Minibinder design against TusC from Rheinheimera

The target was the tRNA 2-thiouridine(34) synthase TusC from Rheinheimera.

Target sequence: MKKIAVILSHSPFDGAISREAHDMIMALAAVEHQVTVIYQDAAVLQLLPIRRSAALGCKDYTPAQKLFELYEVAAVVADACALQLYQILPEQCLITVTVMSDQAIQALLAQQQHILRF

Starting binder sequence: GIDGRRKVSVFDKDGNLRFEVDLEEESSYYAFLDYLEKHGIPPIDEDAEYSYSRKIFDLIIEFLNNN

A model of the two together, with the target as the first chain:
Amino acid sequence: MKKIAVILSHSPFDGAISREAHDMIMALAAVEHQVTVIYQDAAVLQLLPIRRSAALGCKDYTPAQKLFELYEVAAVVADACALQLYQILPEQCLITVTVMSDQAIQALLAQQQHILRF
Amino acid sequence: GIDGRRKVSVFDKDGNLRFEVDLEEESSYYAFLDYLEKHGIPPIDEDAEYSYSRKIFDLIIEFLNNN
Repeated sequence: MKKIAVILSHSPFDGAISREAHDMIMALAAVEHQVTVIYQDAAVLQLLPIRRSAALGCKDYTPAQKLFELYEVAAVVADACALQLYQILPEQCLITVTVMSDQAIQALLAQQQHILRF
Repeated sequence: GIDGRRKVSVFDKDGNLRFEVDLEEESSYYAFLDYLEKHGIPPIDEDAEYSYSRKIFDLIIEFLNNN
């Protein structure tokens, strides 16, 4: 068991990297690591409901973020500045997030054994 | 295309970069294997039919499990 932070930095529309990050989070939580997920920059857009047409395929992973609670992800954090920049209110998000300042996020990262950035 | 490479960066608790891999590059896969070997981490026997991104993904998980 390790304390692992996963920092997300890309929008859900920026290729496959955000889906790959989600898959990593789920894999780490499934083996019972203490996973903290941190949404920064454009990644806060992953927290919004997204509808995709059938022509775009069935690659919308964003509703699967609701599995974080089931897999006992230790914390789900959104950067306050990023939410403000994209004009996202916490109540608009698909999942419950803890909103933190840059300073609070740095303190949280100092408690982690590994930090992954996607 | 314009999409550029997709990278995963792994840091220690002090913010020092431990390694960085491009999930879409064959050369990145072999460079990561070399990194693991130099740090005494035994190679994982991966299924040859997996894409390089999946192989890299599994190696990252194994690294985190053991370190």

All structures and binding outcomes here are computed predictions, and none was measured in an assay.

1. The first variant was N65A, on the binder's second helix, where the asparagine hydrogen-bonded to target H33. Predicted binding was essentially unchanged, and the starting design remained the running best. Alanine only grazed target K2 and H33, and binder L64 lost its packing on target L28. The hydrogen bond apparently added little.

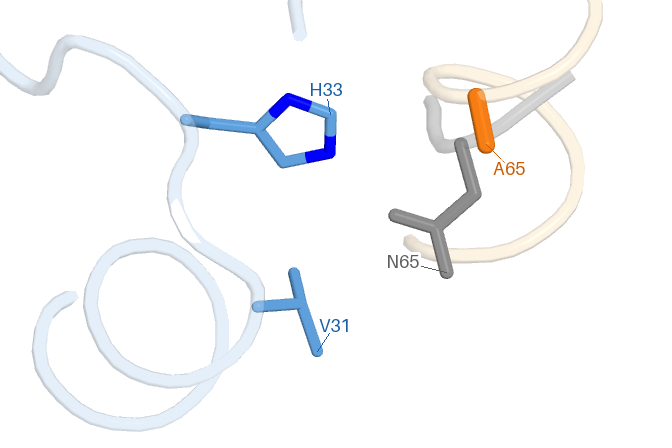
N65A near target V31 and H33, with the old side chain in gray, the new one in orange and target residues in blue. In every panel, a dashed line is a polar contact in that particular model; a bond that most other predictions lack is treated as absent in the text.

2. I61M changed a residue on the same helix that packed against target M24. The modelled interface improved, making this the running best. Methionine kept that contact and also reached target A27 and L28. Its longer, flexible side chain probably covered this hydrophobic helix face better than branched isoleucine could.

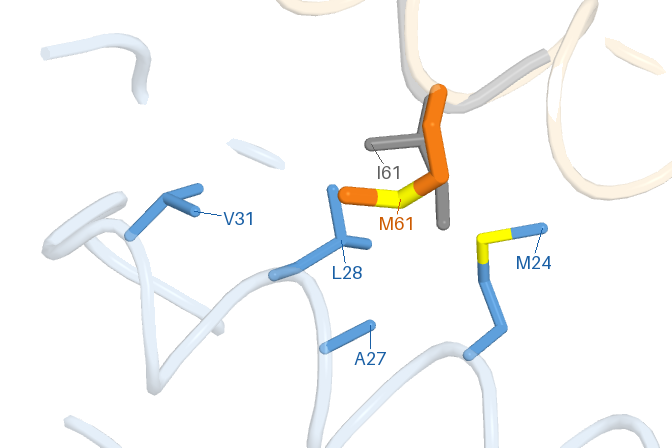
I61M with target M24, A27, L28 and V31.

3. Next came K7Q+S9P+L23A+F57M. On the binder's first strand, K7 brushed target I17, R117 and F118, and S9 paired backbone to backbone with target R117. Binder L23 lay against target E20, and binder F57 against target D23, M24 and A27. This variant was far less likely to bind, by the model, and was dropped. No reliable binding arrangement emerged. Proline lacks the backbone NH used in strand pairing, so S9P was a natural suspect, though it was never tried alone.

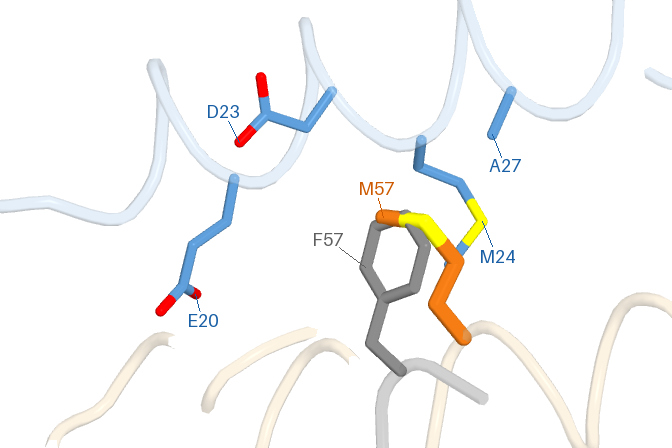
F57M with target E20, D23, M24 and A27.

4. F11L altered a first-strand residue that both packed on target I115 and hydrogen-bonded to its backbone. Predicted binding was sharply reduced, and the replacement was discarded. The model could no longer place the binder with confidence. Leucine can make the same backbone bond, so the cause probably lay in how its side chain fitted.

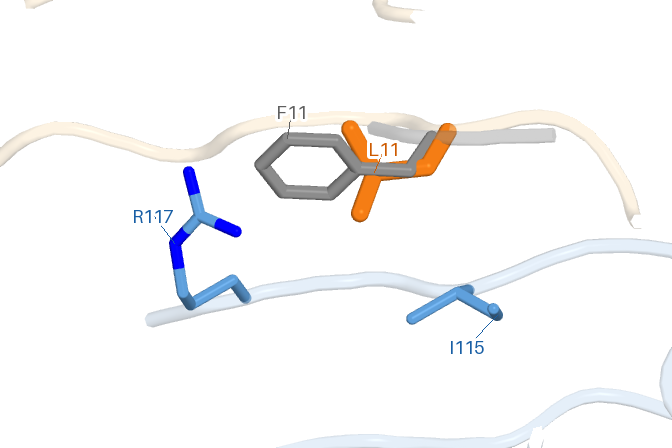
F11L with target I115 and R117.

5. N67I replaced the binder's C-terminal residue, whose backbone hydrogen-bonded to target K2. The variant was predicted to bind more tightly and became the running best. Isoleucine retained the bond and added packing against target H114. A nonpolar side chain resting on the histidine ring plausibly helped secure this end of the binder.

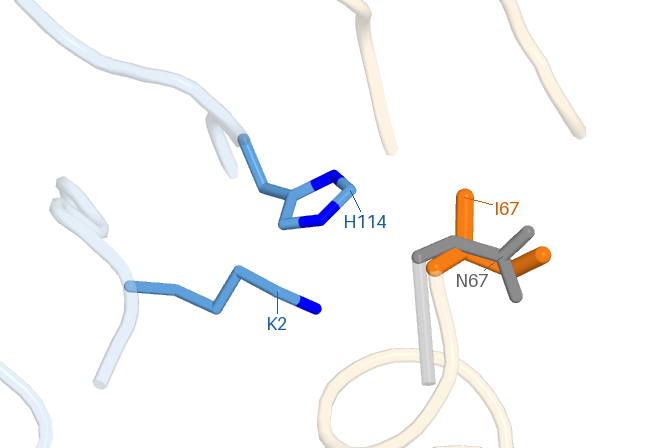
N67I with target K2 and H114.

6. In F11Y+S53A+F57K, binder F11 had paired with target I115 and packed on I115 and R117. On the second helix, S53 had skimmed target E20, and F57 had covered target D23, M24 and A27. The combination was expected to enhance affinity and was carried forward. Y11 kept the I115 contacts but not the R117 packing, and A53 stayed peripheral. K57 formed salt bridges with target E20 and D23 while still packing on M24, and binder M61 gained target V31. Lysine seemed well suited to an acidic patch beside a hydrophobic one, but its contribution was not isolated.

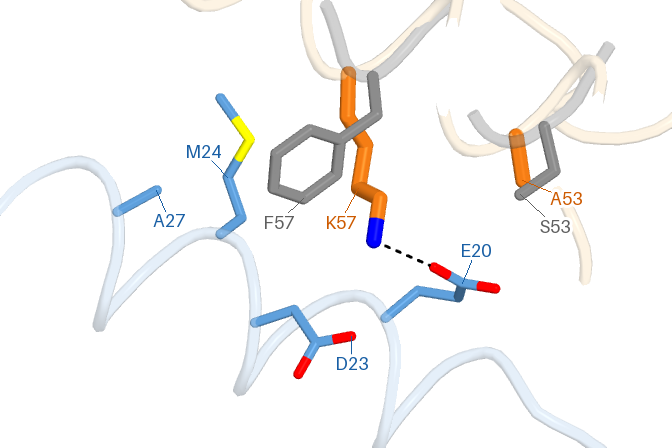
F57K and S53A with target E20, D23, M24 and A27.

7. I67L revisited the terminal isoleucine, which bonded to target K2 and rested on target H114. Predicted binding was reduced, so isoleucine stayed. Leucine made the same contacts, which left the difference unexplained.

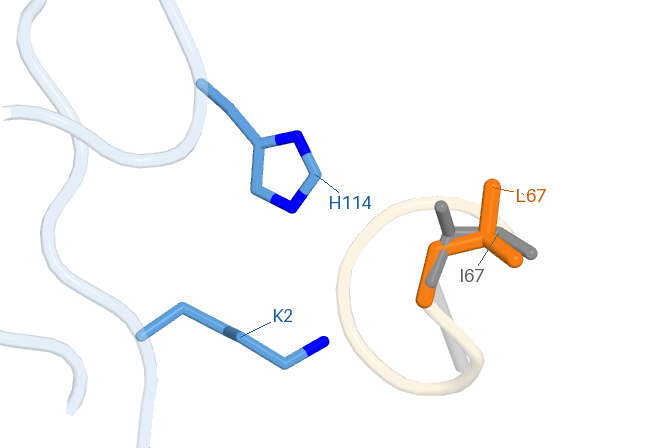
I67L with target K2 and H114.

8. D34K+Y50L+K55L changed residues in the binder's first helix, a loop and the second helix, none in steady contact with the target. The modelled interface deteriorated, and the set was not kept. The new residues made no lasting contact either, so any effect was presumably indirect, perhaps through the binder's fold or charge.

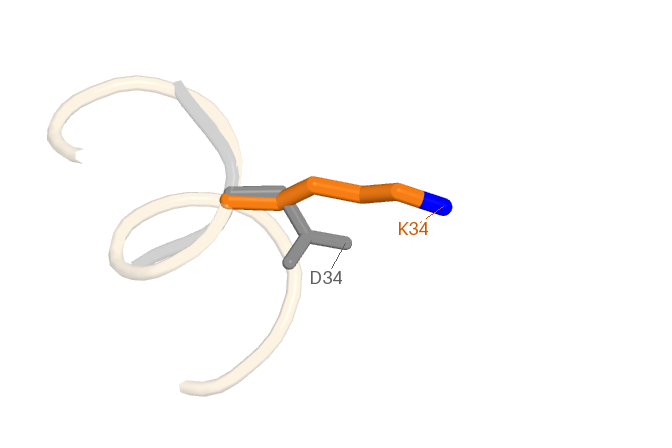
D34K, with no target residue close enough to be drawn.

9. K7Y+K57N+L64Q combined replacements at peripheral K7, at K57 with its salt bridges to target E20 and D23, and at L64. That second-helix leucine packed on target I4, L28, H114 and L116 and made a backbone bond to target K2. The variant was predicted to bind much more weakly and was set aside. It had no dependable docked position. Asparagine removed a positive charge and glutamine put a polar group into a largely hydrophobic site, either of which could have hurt.

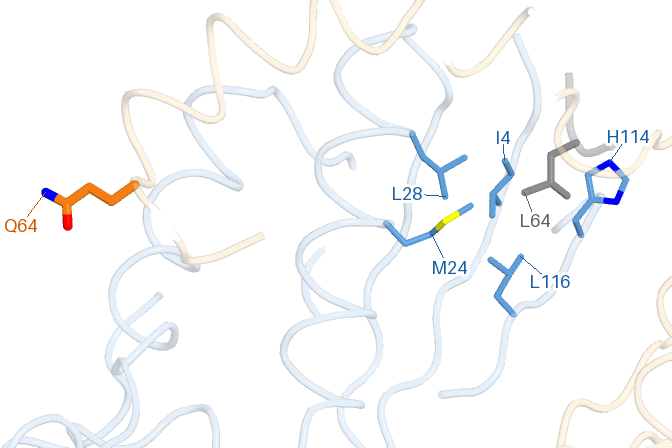
L64Q laid onto the earlier design's pose, with target I4, M24, L28, H114 and L116.

10. In K7E+D12A+R18Y+A53I, the main old contact was a hydrogen bond from R18, on the binder's second strand, to target H114. Binder K7 and A53 barely reached the target, and binder D12 just brushed target Q113 and I115. By the model, binding became much less likely, and the running best stood. With no trustworthy complex to inspect, the loss could not be assigned to any one replacement.

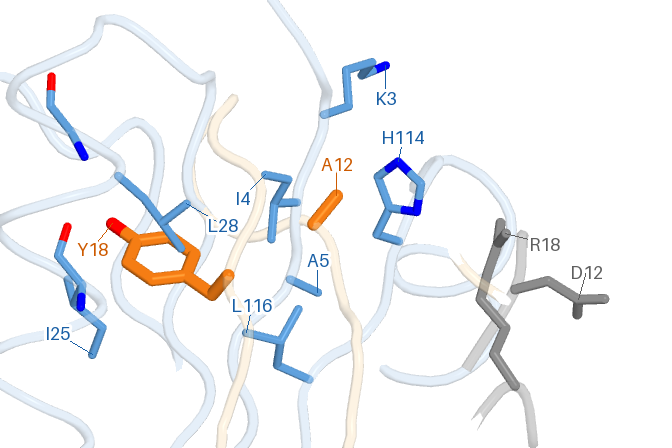
R18Y and D12A laid onto the earlier design's pose, with target residues including I4, L28, H114 and L116.

11. K7Y was then tried alone, replacing the lysine that lightly touched target I17, R117 and F118. It was expected to reduce affinity and was not adopted. Tyrosine made the same faint contacts, so these offered no explanation. The drop was smaller than in variant 9, suggesting that K57N, L64Q or both had added to that loss.

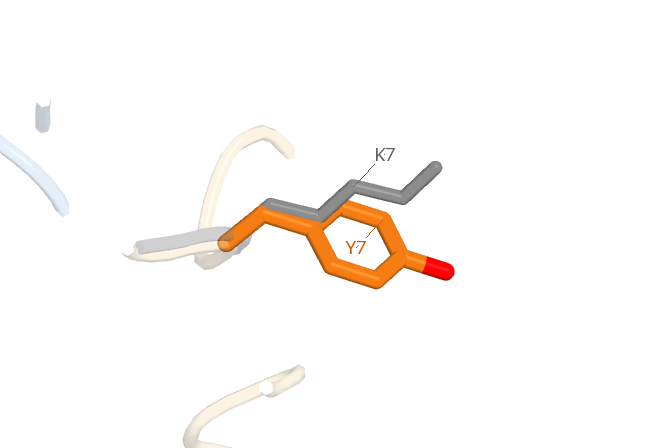
K7Y, with no target residue near enough to be drawn.

12. K7W+V10F+N66Y introduced aromatic rings at binder K7, at V10, which packed on target L116, and at N66, which grazed target K2. The modelled interface deteriorated greatly, and the variant was dropped. The new residues touched the same partners as the old. Binder R6 gained packing on target I17, but binder L64 lost target L116. The bulkier F10 may have crowded L64, although this was not tested separately.

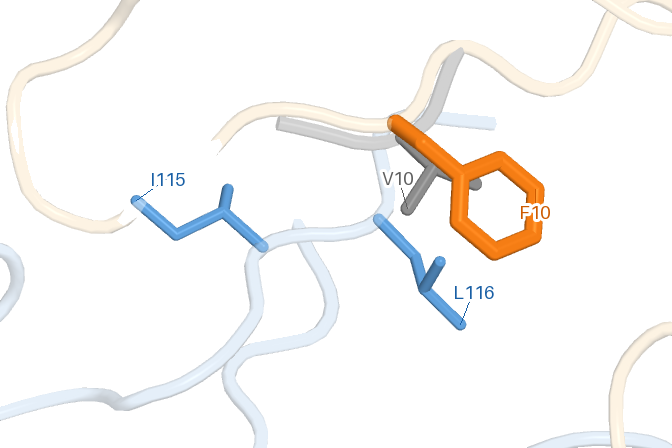
V10F with target I115 and L116.

13. Y11I+K57F+M61I replaced the tyrosine paired with target I115 and restored the starting residues at 57 and 61. Binder K57 had bridged to target E20 and D23, while M61 had spanned target M24, A27, L28 and V31. Predicted binding was reduced, leaving the running best in place. I11 kept the strand pairing and packed on target I115 and R117, so an aromatic ring was not essential there. F57 packed without salt bridges, and I61 reached only M24. These losses probably outweighed a new salt bridge from binder R6 to target E20 and new packing of binder I60 on target L116.

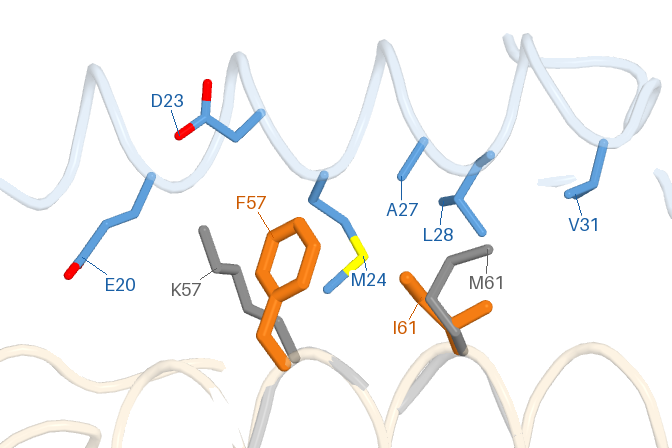
K57F and M61I with target E20, D23, M24, A27, L28 and V31.

14. R6L+N65K+N66L changed both ends of the binder. Loop residue R6 had only skimmed target I17, N65 had hydrogen-bonded to target H33, and N66 had grazed target K2. The variant was more likely to bind, by the model, and took over as the running best. L6 packed on target A16 and I17, whereas K65 and L66 made only glancing contacts. The backbone bond of binder L64 shifted from target K2 to H114. The added hydrophobic packing was the most visible candidate for the gain, and the H33 bond again looked dispensable.

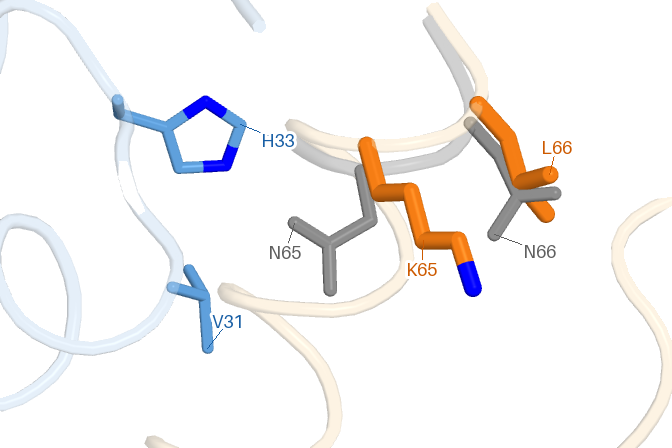
N65K and N66L with target V31 and H33.

15. In F32L+D34K+L59Y+L64V, only binder L64 had steadily touched the target, packing on I4, H114 and L116 and bonding to H114 through its backbone. Predicted binding was improved, and this became the running best. V64 gave up L116, kept packing on I4 and H114, and made backbone bonds to both K2 and H114. The smaller side chain may have let the helix end settle closer, though the other replacements, still out of contact, could have acted through the fold. D34K had also appeared in variant 8, so its own effect stayed unclear.

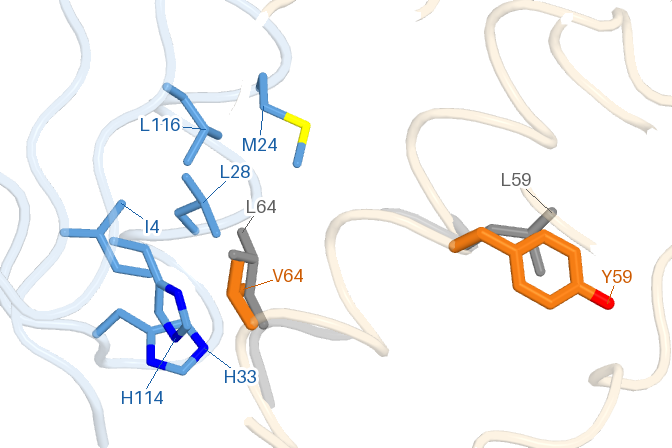
L64V and L59Y with target I4, M24, L28, H33, H114 and L116.

16. D3P+K7R+D45P replaced the binder loop aspartates, neither steadily touching the target, and the lightly contacting K7. The set was expected to reduce affinity severely and was not kept. No confident complex was found. The prolines may have distorted the loops, or arginine may have been a poor substitute at position 7; the contacts could not say.

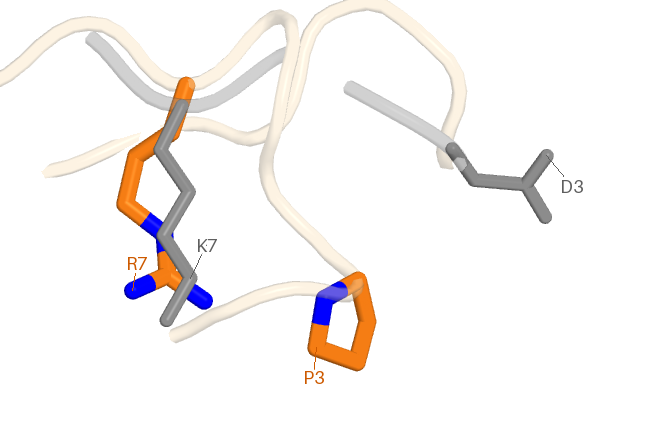
K7R and D3P, with no target residue close enough to be drawn.

Variant 15 was the best overall, with a confidently modelled interface and predicted binding far better than that of the starting design.

Final binder sequence: GIDGRLKVSVYDKDGNLRFEVDLEEESSYYALLKYLEKHGIPPIDEDAEYSYARKIKDYIMEFVKLI

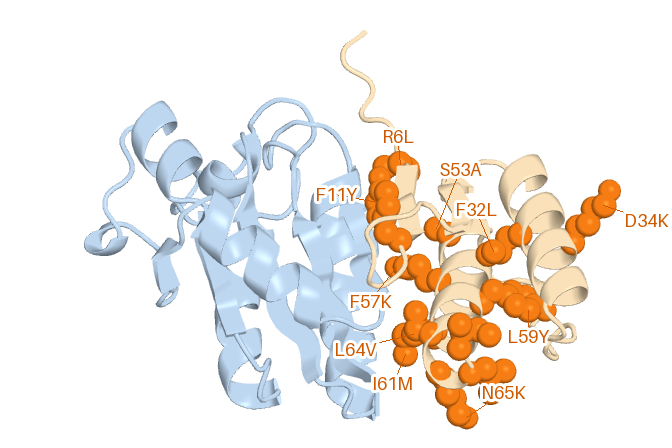
The final complex, with the target pale blue, the binder pale orange and side chains that differ from the start as orange spheres.

For this target, the predictions favor a binder strand that pairs with target I115 and R117 through the backbones of positions 11 and 9. Valines at 8 and 10 covered target F118 and L116, and tyrosine or phenylalanine suited 11. Nearby, binder L6 covered target A16 and I17, and binder L23 lay against target E20.

On the second helix, the best-supported choice is methionine at 61, reaching across target M24, A27, L28 and V31, with binder I60 also on M24. The favored designs had lysine at 57 for target E20, and valine or leucine at 64 for target I4 and H114. Isoleucine at 67 packed on target H114, while backbone bonds held the binder's end to target K2. A hydrogen bond to target H33 appeared unnecessary.

The predictions argue against leucine at 11 or 67 and tyrosine at 7; indeed, every variant that replaced K7 fared worse. Proline in the pairing strand, a bulky ring at 10 and a polar residue at 64 also look risky, though each was seen only alongside other replacements.